Researcher: How can a minibinder cover exposed aromatic and aliphatic side chains while also suiting the charged loops around them? That is the problem on this thioredoxin-dependent peroxiredoxin from Chloroflexota.

Target sequence: MTTHPLHPNHAIALPVPTAVPPFTLHDTDGRPYSPTQLPADKPLILVFYRGDWCPYCQLQMHQLSQVYEQIVARGADIWAISPQTQAENQAFRAKRNIPFPILGDETLTVIREWGLEDELDPDDEHIPYPTTYIVLNGQTIWRKLGRRKDDRPTPGEIMAALP

Starting binder: SRREALERIYRGSDAEFFLSLSDEDKKFFYAAILDDVKYPISPEAFEGMSSEQKLDILEDALKQIDSSSPRYRAYKELVDGVVAAMQ

This is the structural model for those sequences.
Amino acid sequence: MTTHPLHPNHAIALPVPTAVPPFTLHDTDGRPYSPTQLPADKPLILVFYRGDWCPYCQLQMHQLSQVYEQIVARGADIWAISPQTQAENQAFRAKRNIPFPILGDETLTVIREWGLEDELDPDDEHIPYPTTYIVLNGQTIWRKLGRRKDDRPTPGEIMAALP
Amino acid sequence: SRREALERIYRGSDAEFFLSLSDEDKKFFYAAILDDVKYPISPEAFEGMSSEQKLDILEDALKQIDSSSPRYRAYKELVDGVVAAMQ
């Protein structure tokens, strides 16, 4: 029997279940977002991605955009979190017609606090591992830590994990 | 079996990832690369090409990206994976 190695950040990445550390990040229009502003019974999908230059990130955002109405119909919200600038996020969102907010974490404050920074990145781009969380009632309830650029949950896997 | 051995070799590779995609998602990858470099071909013309012609165009499009950029490195890895998936 072959076991998969643990994710490099397994021990430091924000665990499940745990209380979500408070944060406020801003979308491409400068509008503030904080998970504490959502109703307790409303699930929130948080998608940390590497950058618009990454075709795997482009595909992931495209796939999630295609199921956005289904996510909303399930009573959930979805926010993407990007280490890029507000201008880069705005251009990416417009180019790919992404219907949900992209929040900027340019200083990597949330990414580092949640233990998601890819310190092994050979290009030293200061980016997160691709990571998805589901949050409900201020608690993480599900996560997928991506080990590689292509290691992402499918929309179906995310939808199946919603309460 | 030989199929099982090949799948183990490709597990976690760009080729395995590409092979797992729906036809629609594969079309998205093609379109994204061509759009990013503003490659002068219509989506209809590209869609009608053979797999070999599509690969030639993708490799040509890659040459138009700054080879020192993270975008080039990411797209080169993807294109190499697509080529491997077609083998």

Modeller: All structures and binding effects here are computed, with none measured experimentally. The binder's second and fifth helices cover target W53, P55 and L59, while its first helix approaches target Y56, K149 and D150.

Researcher: What does F17A/E77Q do to the starting binder?

Modeller: It is a far better predicted binder and becomes the best design so far. F17 lay against target Y56, L59 and D150, whereas alanine touches only D150. Q77 replaces a salt bridge to target K149 with a hydrogen bond, and binder R11 gains a salt bridge to target D118. Removing the ring may let the first helix settle differently, but neither change is isolated.

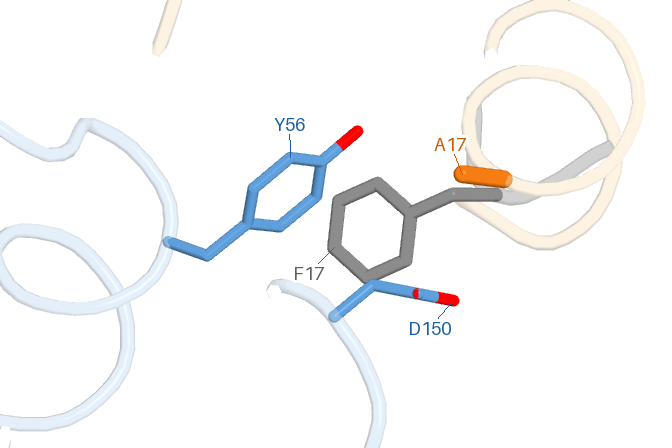
F17A near target Y56 and D150, with the old binder overlaid on the new pose: old side chain gray, new orange, target residues blue. The close-ups each come from a single predicted structure, whose polar contacts are dashed; the description keeps to bonds found in a majority of the models.

Researcher: What about F29M, in the second helix?

Modeller: The modelled interface improves, so M29 is carried forward. Like the phenylalanine, it meets target P55, Y56 and L59, and binder L21 now reaches Y56 too. A flexible chain may fit this hydrophobic patch more comfortably than a rigid ring.

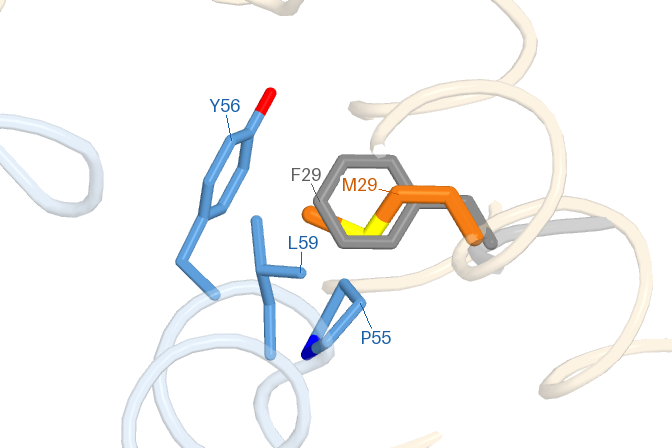
F29M beside target P55, Y56 and L59.

Researcher: And S13Y, in the first helix?

Modeller: That is predicted to be harmful, and serine stays. S13 had no steady partner. Tyrosine rests on target R148, but binder Y10 loses target P8 and R147, and the R11 salt bridge disappears. The new contact may come at its neighbours' expense.

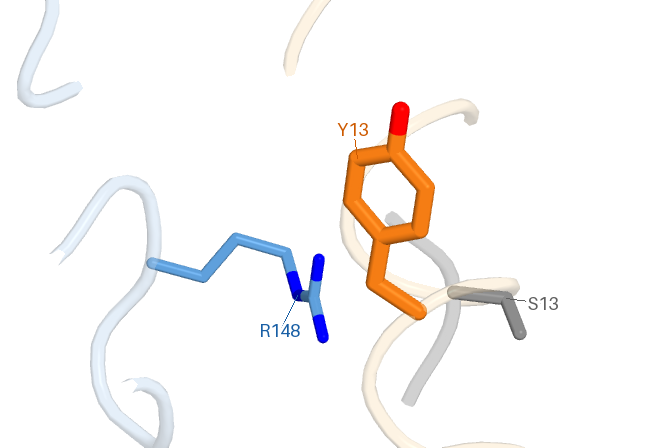
S13Y next to target R148.

Researcher: What happens with A17F/Q77E?

Modeller: The mutant is far less likely to bind, by the model, and is dropped. It restores the original residues alongside M29. A17 touched target D150 and Q77 hydrogen-bonded to target K149, but the mutant's placement is too uncertain to assign replacement contacts.

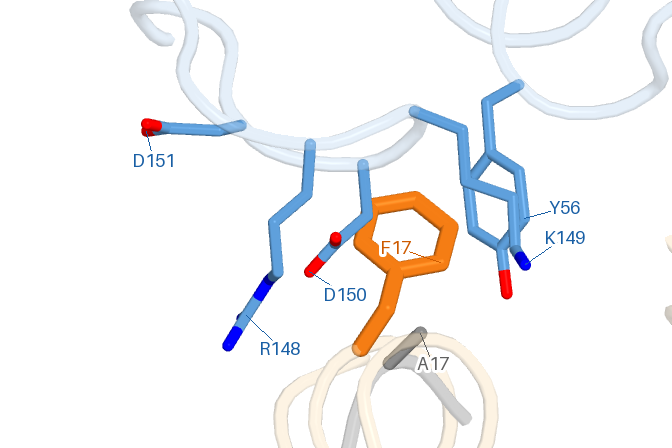
A17F overlaid on the earlier design's pose, near target Y56, R148, K149 and D150.

Researcher: How does R71H fare, in the fifth helix?

Modeller: It is far inferior by the score, so arginine remains. R71 lay on target W53 and held target D52 through a salt bridge and a backbone hydrogen bond. Histidine keeps only the W53 contact, probably because it is shorter and mostly uncharged.

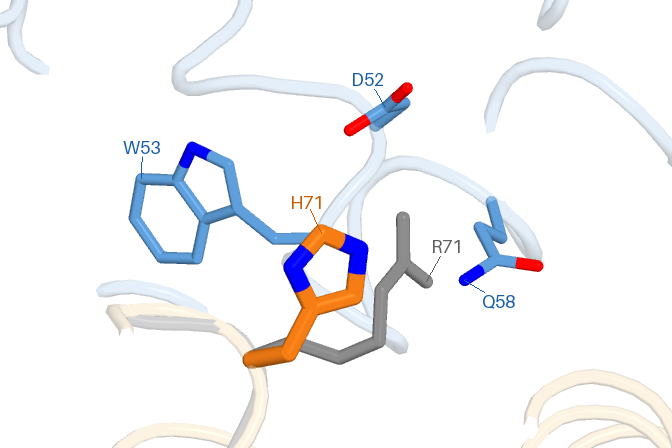
R71H with target D52, W53 and Q58.

Researcher: What does the model make of F28N?

Modeller: The modelled interface deteriorates sharply, and F28 is retained. Its ring spanned target Q58, L59, H62 and R96, while asparagine only grazes L59 and H62. A small polar group apparently cannot cover that surface, even though binder D35 gains a salt bridge to R96.

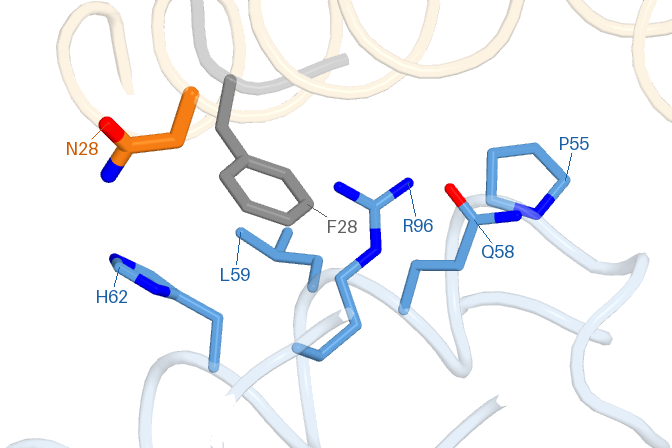
F28N among target Q58, L59, H62 and R96.

Researcher: And R11K/P70L?

Modeller: Together they are predicted to be harmless, without displacing the best design so far. Lysine preserves the salt bridge to target D118 and adds contact with target L120. Leucine covers target W53 and E125 as proline did. Elsewhere, Y10 loses target R147 and F28 loses target R96, so gains and losses may cancel.

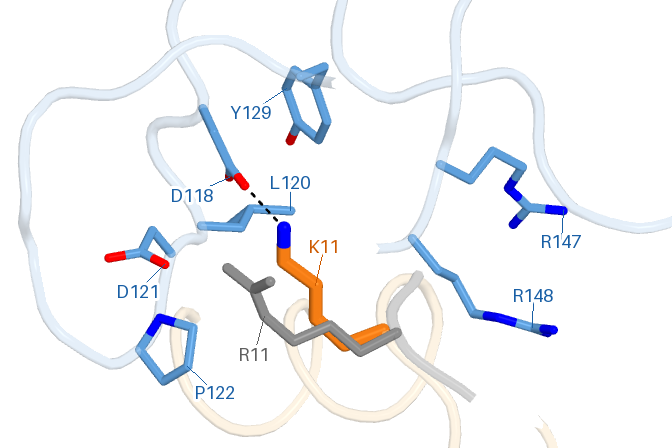
R11K near target D118 and L120.

Researcher: Where does E7D/D25N/R71Q lead?

Modeller: To a poorer predicted binder, which is set aside. E7 only brushed target L120 and P122; D7 contacts target P8 and L120 but sits near the like charge of D118. N25 preserves the contact with target L59 and hydrogen bond to Q63. Q71 keeps target W53 but loses D52. That echoes R71H, though the blame cannot be separated here.

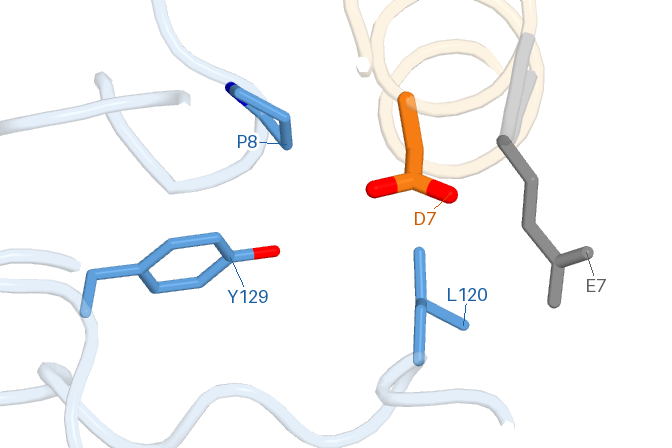
E7D near target P8 and L120, with the old binder overlaid on the new pose.

Researcher: What about E7Q alone?

Modeller: It is about level by the score and is not adopted. Glutamine turns a glancing contact with target L120 into packing and a backbone hydrogen bond, while Y10 trades target R147 for L120. An extra hydrogen bond may do little when it replaces one to water.

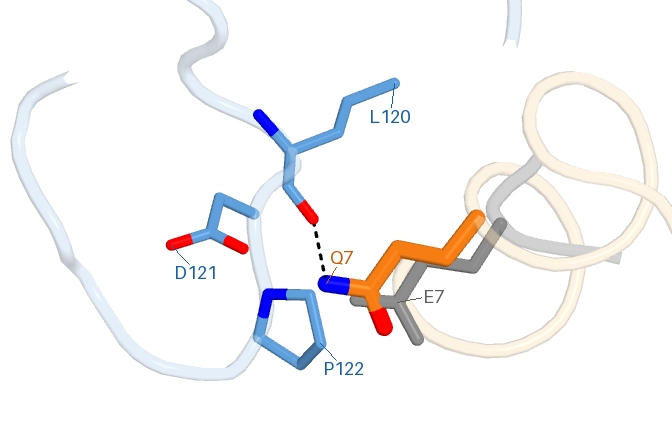
E7Q beside target L120, D121 and P122.

Researcher: How does Y10Q/P70K/L78F compare?

Modeller: This mutant is more likely to bind, by the model, and becomes the best design so far. Q10 gives up tyrosine's contacts with target P8 and R147, only skimming K149, and the R11 salt bridge goes. K70 still covers target W53 and E125, adding a salt bridge to the latter. Position 78 moves from target P55 to Y56. Charge pairing and aromatic packing could both contribute, but their shares are unknown.

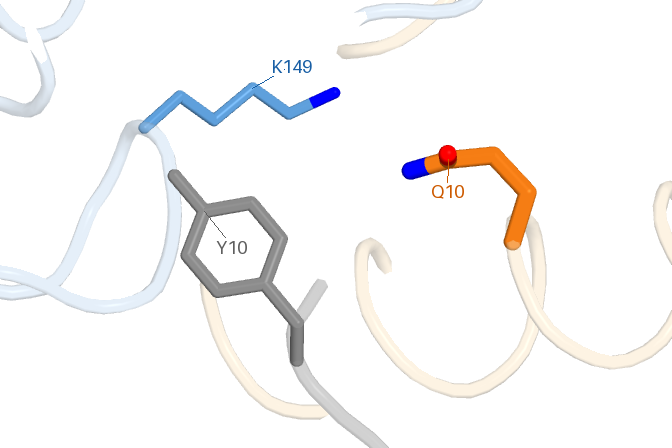
Y10Q near target K149, with the old binder overlaid on the new pose.

Researcher: What comes of S13Y/D14E/A17F?

Modeller: The modelled interface deteriorates, so none is kept. S13 by now hydrogen-bonds to target R148, and tyrosine substitutes packing. E14 keeps the salt bridge to target K149 and touches Y56. F17 reaches beyond target D150 to Y56 and L59, while binder L21 loses Y56, which suggests crowding.

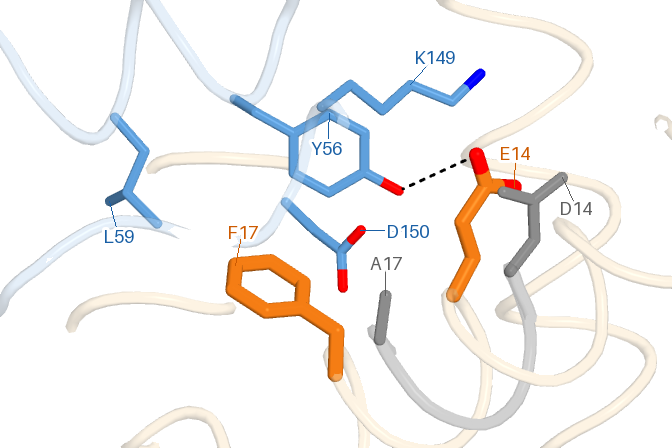
A17F and D14E with target Y56, L59, K149 and D150.

Researcher: And S13Y/E16A?

Modeller: The pair is predicted to be neutral, leaving the best design so far unchanged. Y13 again trades the hydrogen bond to target R148 for packing, and position 16 has no steady partner either way. Tyrosine's earlier cost may depend on context: the Y10 and R11 contacts it disrupted are already gone.

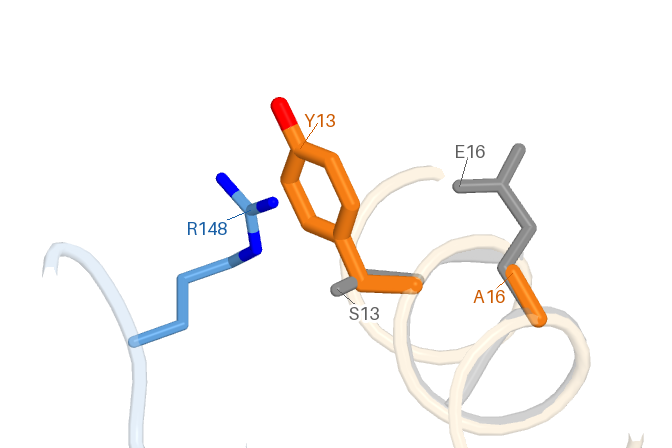
S13Y and E16A with target R148.

Researcher: What is the result for S13A/A17F/A32S?

Modeller: It is a far poorer predicted binder and is discarded. A13 cannot hydrogen-bond to target R148 and just brushes D150. Position 32 remains at the fringe of target Q58 and R96. F17 adds target Y56 to its D150 contact, and L21 again loses Y56. Both the missing hydrogen bond and the bulky ring are plausible causes.

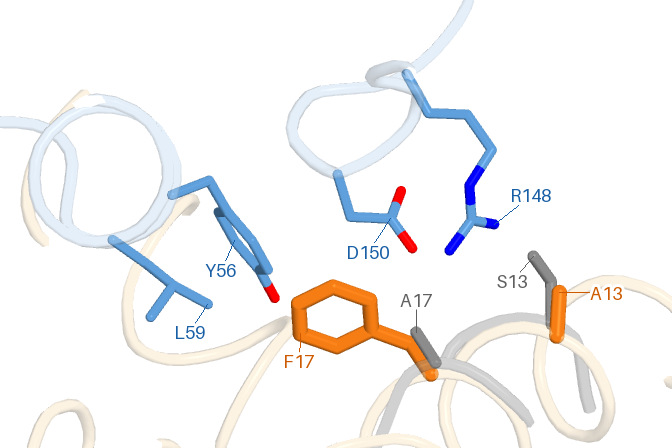
A17F and S13A near target Y56, L59, R148 and D150, with the old binder overlaid on the new pose.

Researcher: What does M29I do?

Modeller: The modelled interface holds about steady, and methionine stays. Isoleucine meets the same target P55, Y56 and L59, so this patch seems to accept either aliphatic shape.

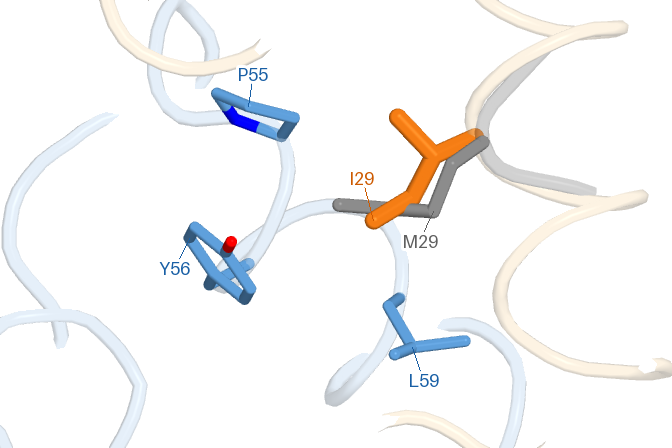
M29I against target P55, Y56 and L59.

Researcher: And D14E/A17F?

Modeller: That is predicted to be very harmful and is not kept. E14 retains the target K149 salt bridge and hydrogen-bonds to Y56. F17 again extends from target D150 to Y56 and L59, while both L21 and M29 lose Y56. The ring may displace more useful packing, although A17F never appears alone.

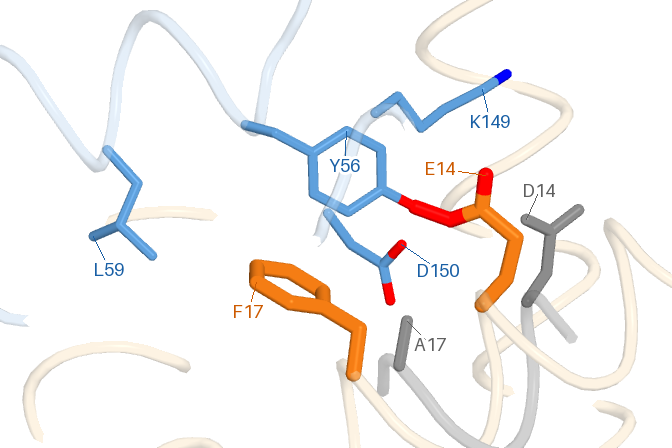
A17F and D14E beside target Y56, L59, K149 and D150.

Researcher: Which design is best overall?

Modeller: The one carrying Y10Q/F17A/F29M/P70K/E77Q/L78F. It is a far better predicted binder than the start, with a confidently modelled interface.

Final binder: SRREALERIQRGSDAEAFLSLSDEDKKFMYAAILDDVKYPISPEAFEGMSSEQKLDILEDALKQIDSSSKRYRAYKQFVDGVVAAMQ

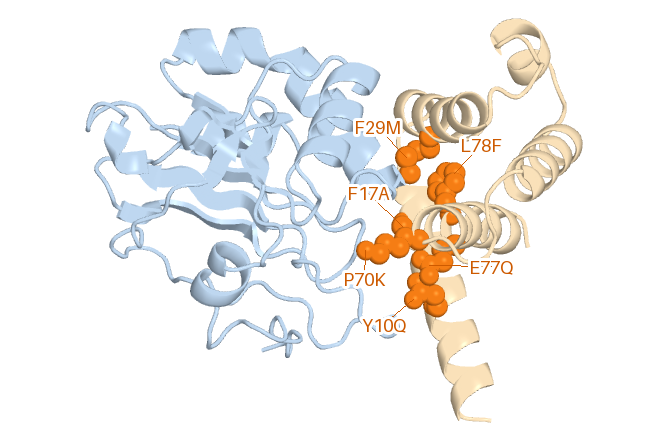
The final complex, with the target pale blue, the binder pale orange and side chains that differ from the start as orange spheres.

Researcher: What does this target want from a binder?

Modeller: The predictions favor a hydrophobic centre: a broad ring at binder position 28 across target L59 and H62, and methionine or isoleucine at 29 against target P55, Y56 and L59. Alanine at 17 appears to leave room for binder L21 on Y56, which F78 also contacts.

Arginine is favored at 71, on target W53, although its D52 salt bridge is absent from the final model. Around the rim, that model pairs binder K70 and R73 with target E125, D14 and Q77 with target K149, S13 with target R148, D25 with target Q63, and D36 with target K95. These pairings are not individually established as gains.

The predictions argue against a small polar residue at 28, histidine or probably glutamine at 71, and phenylalanine at 17, which is present in several poorer mutants, always with other changes.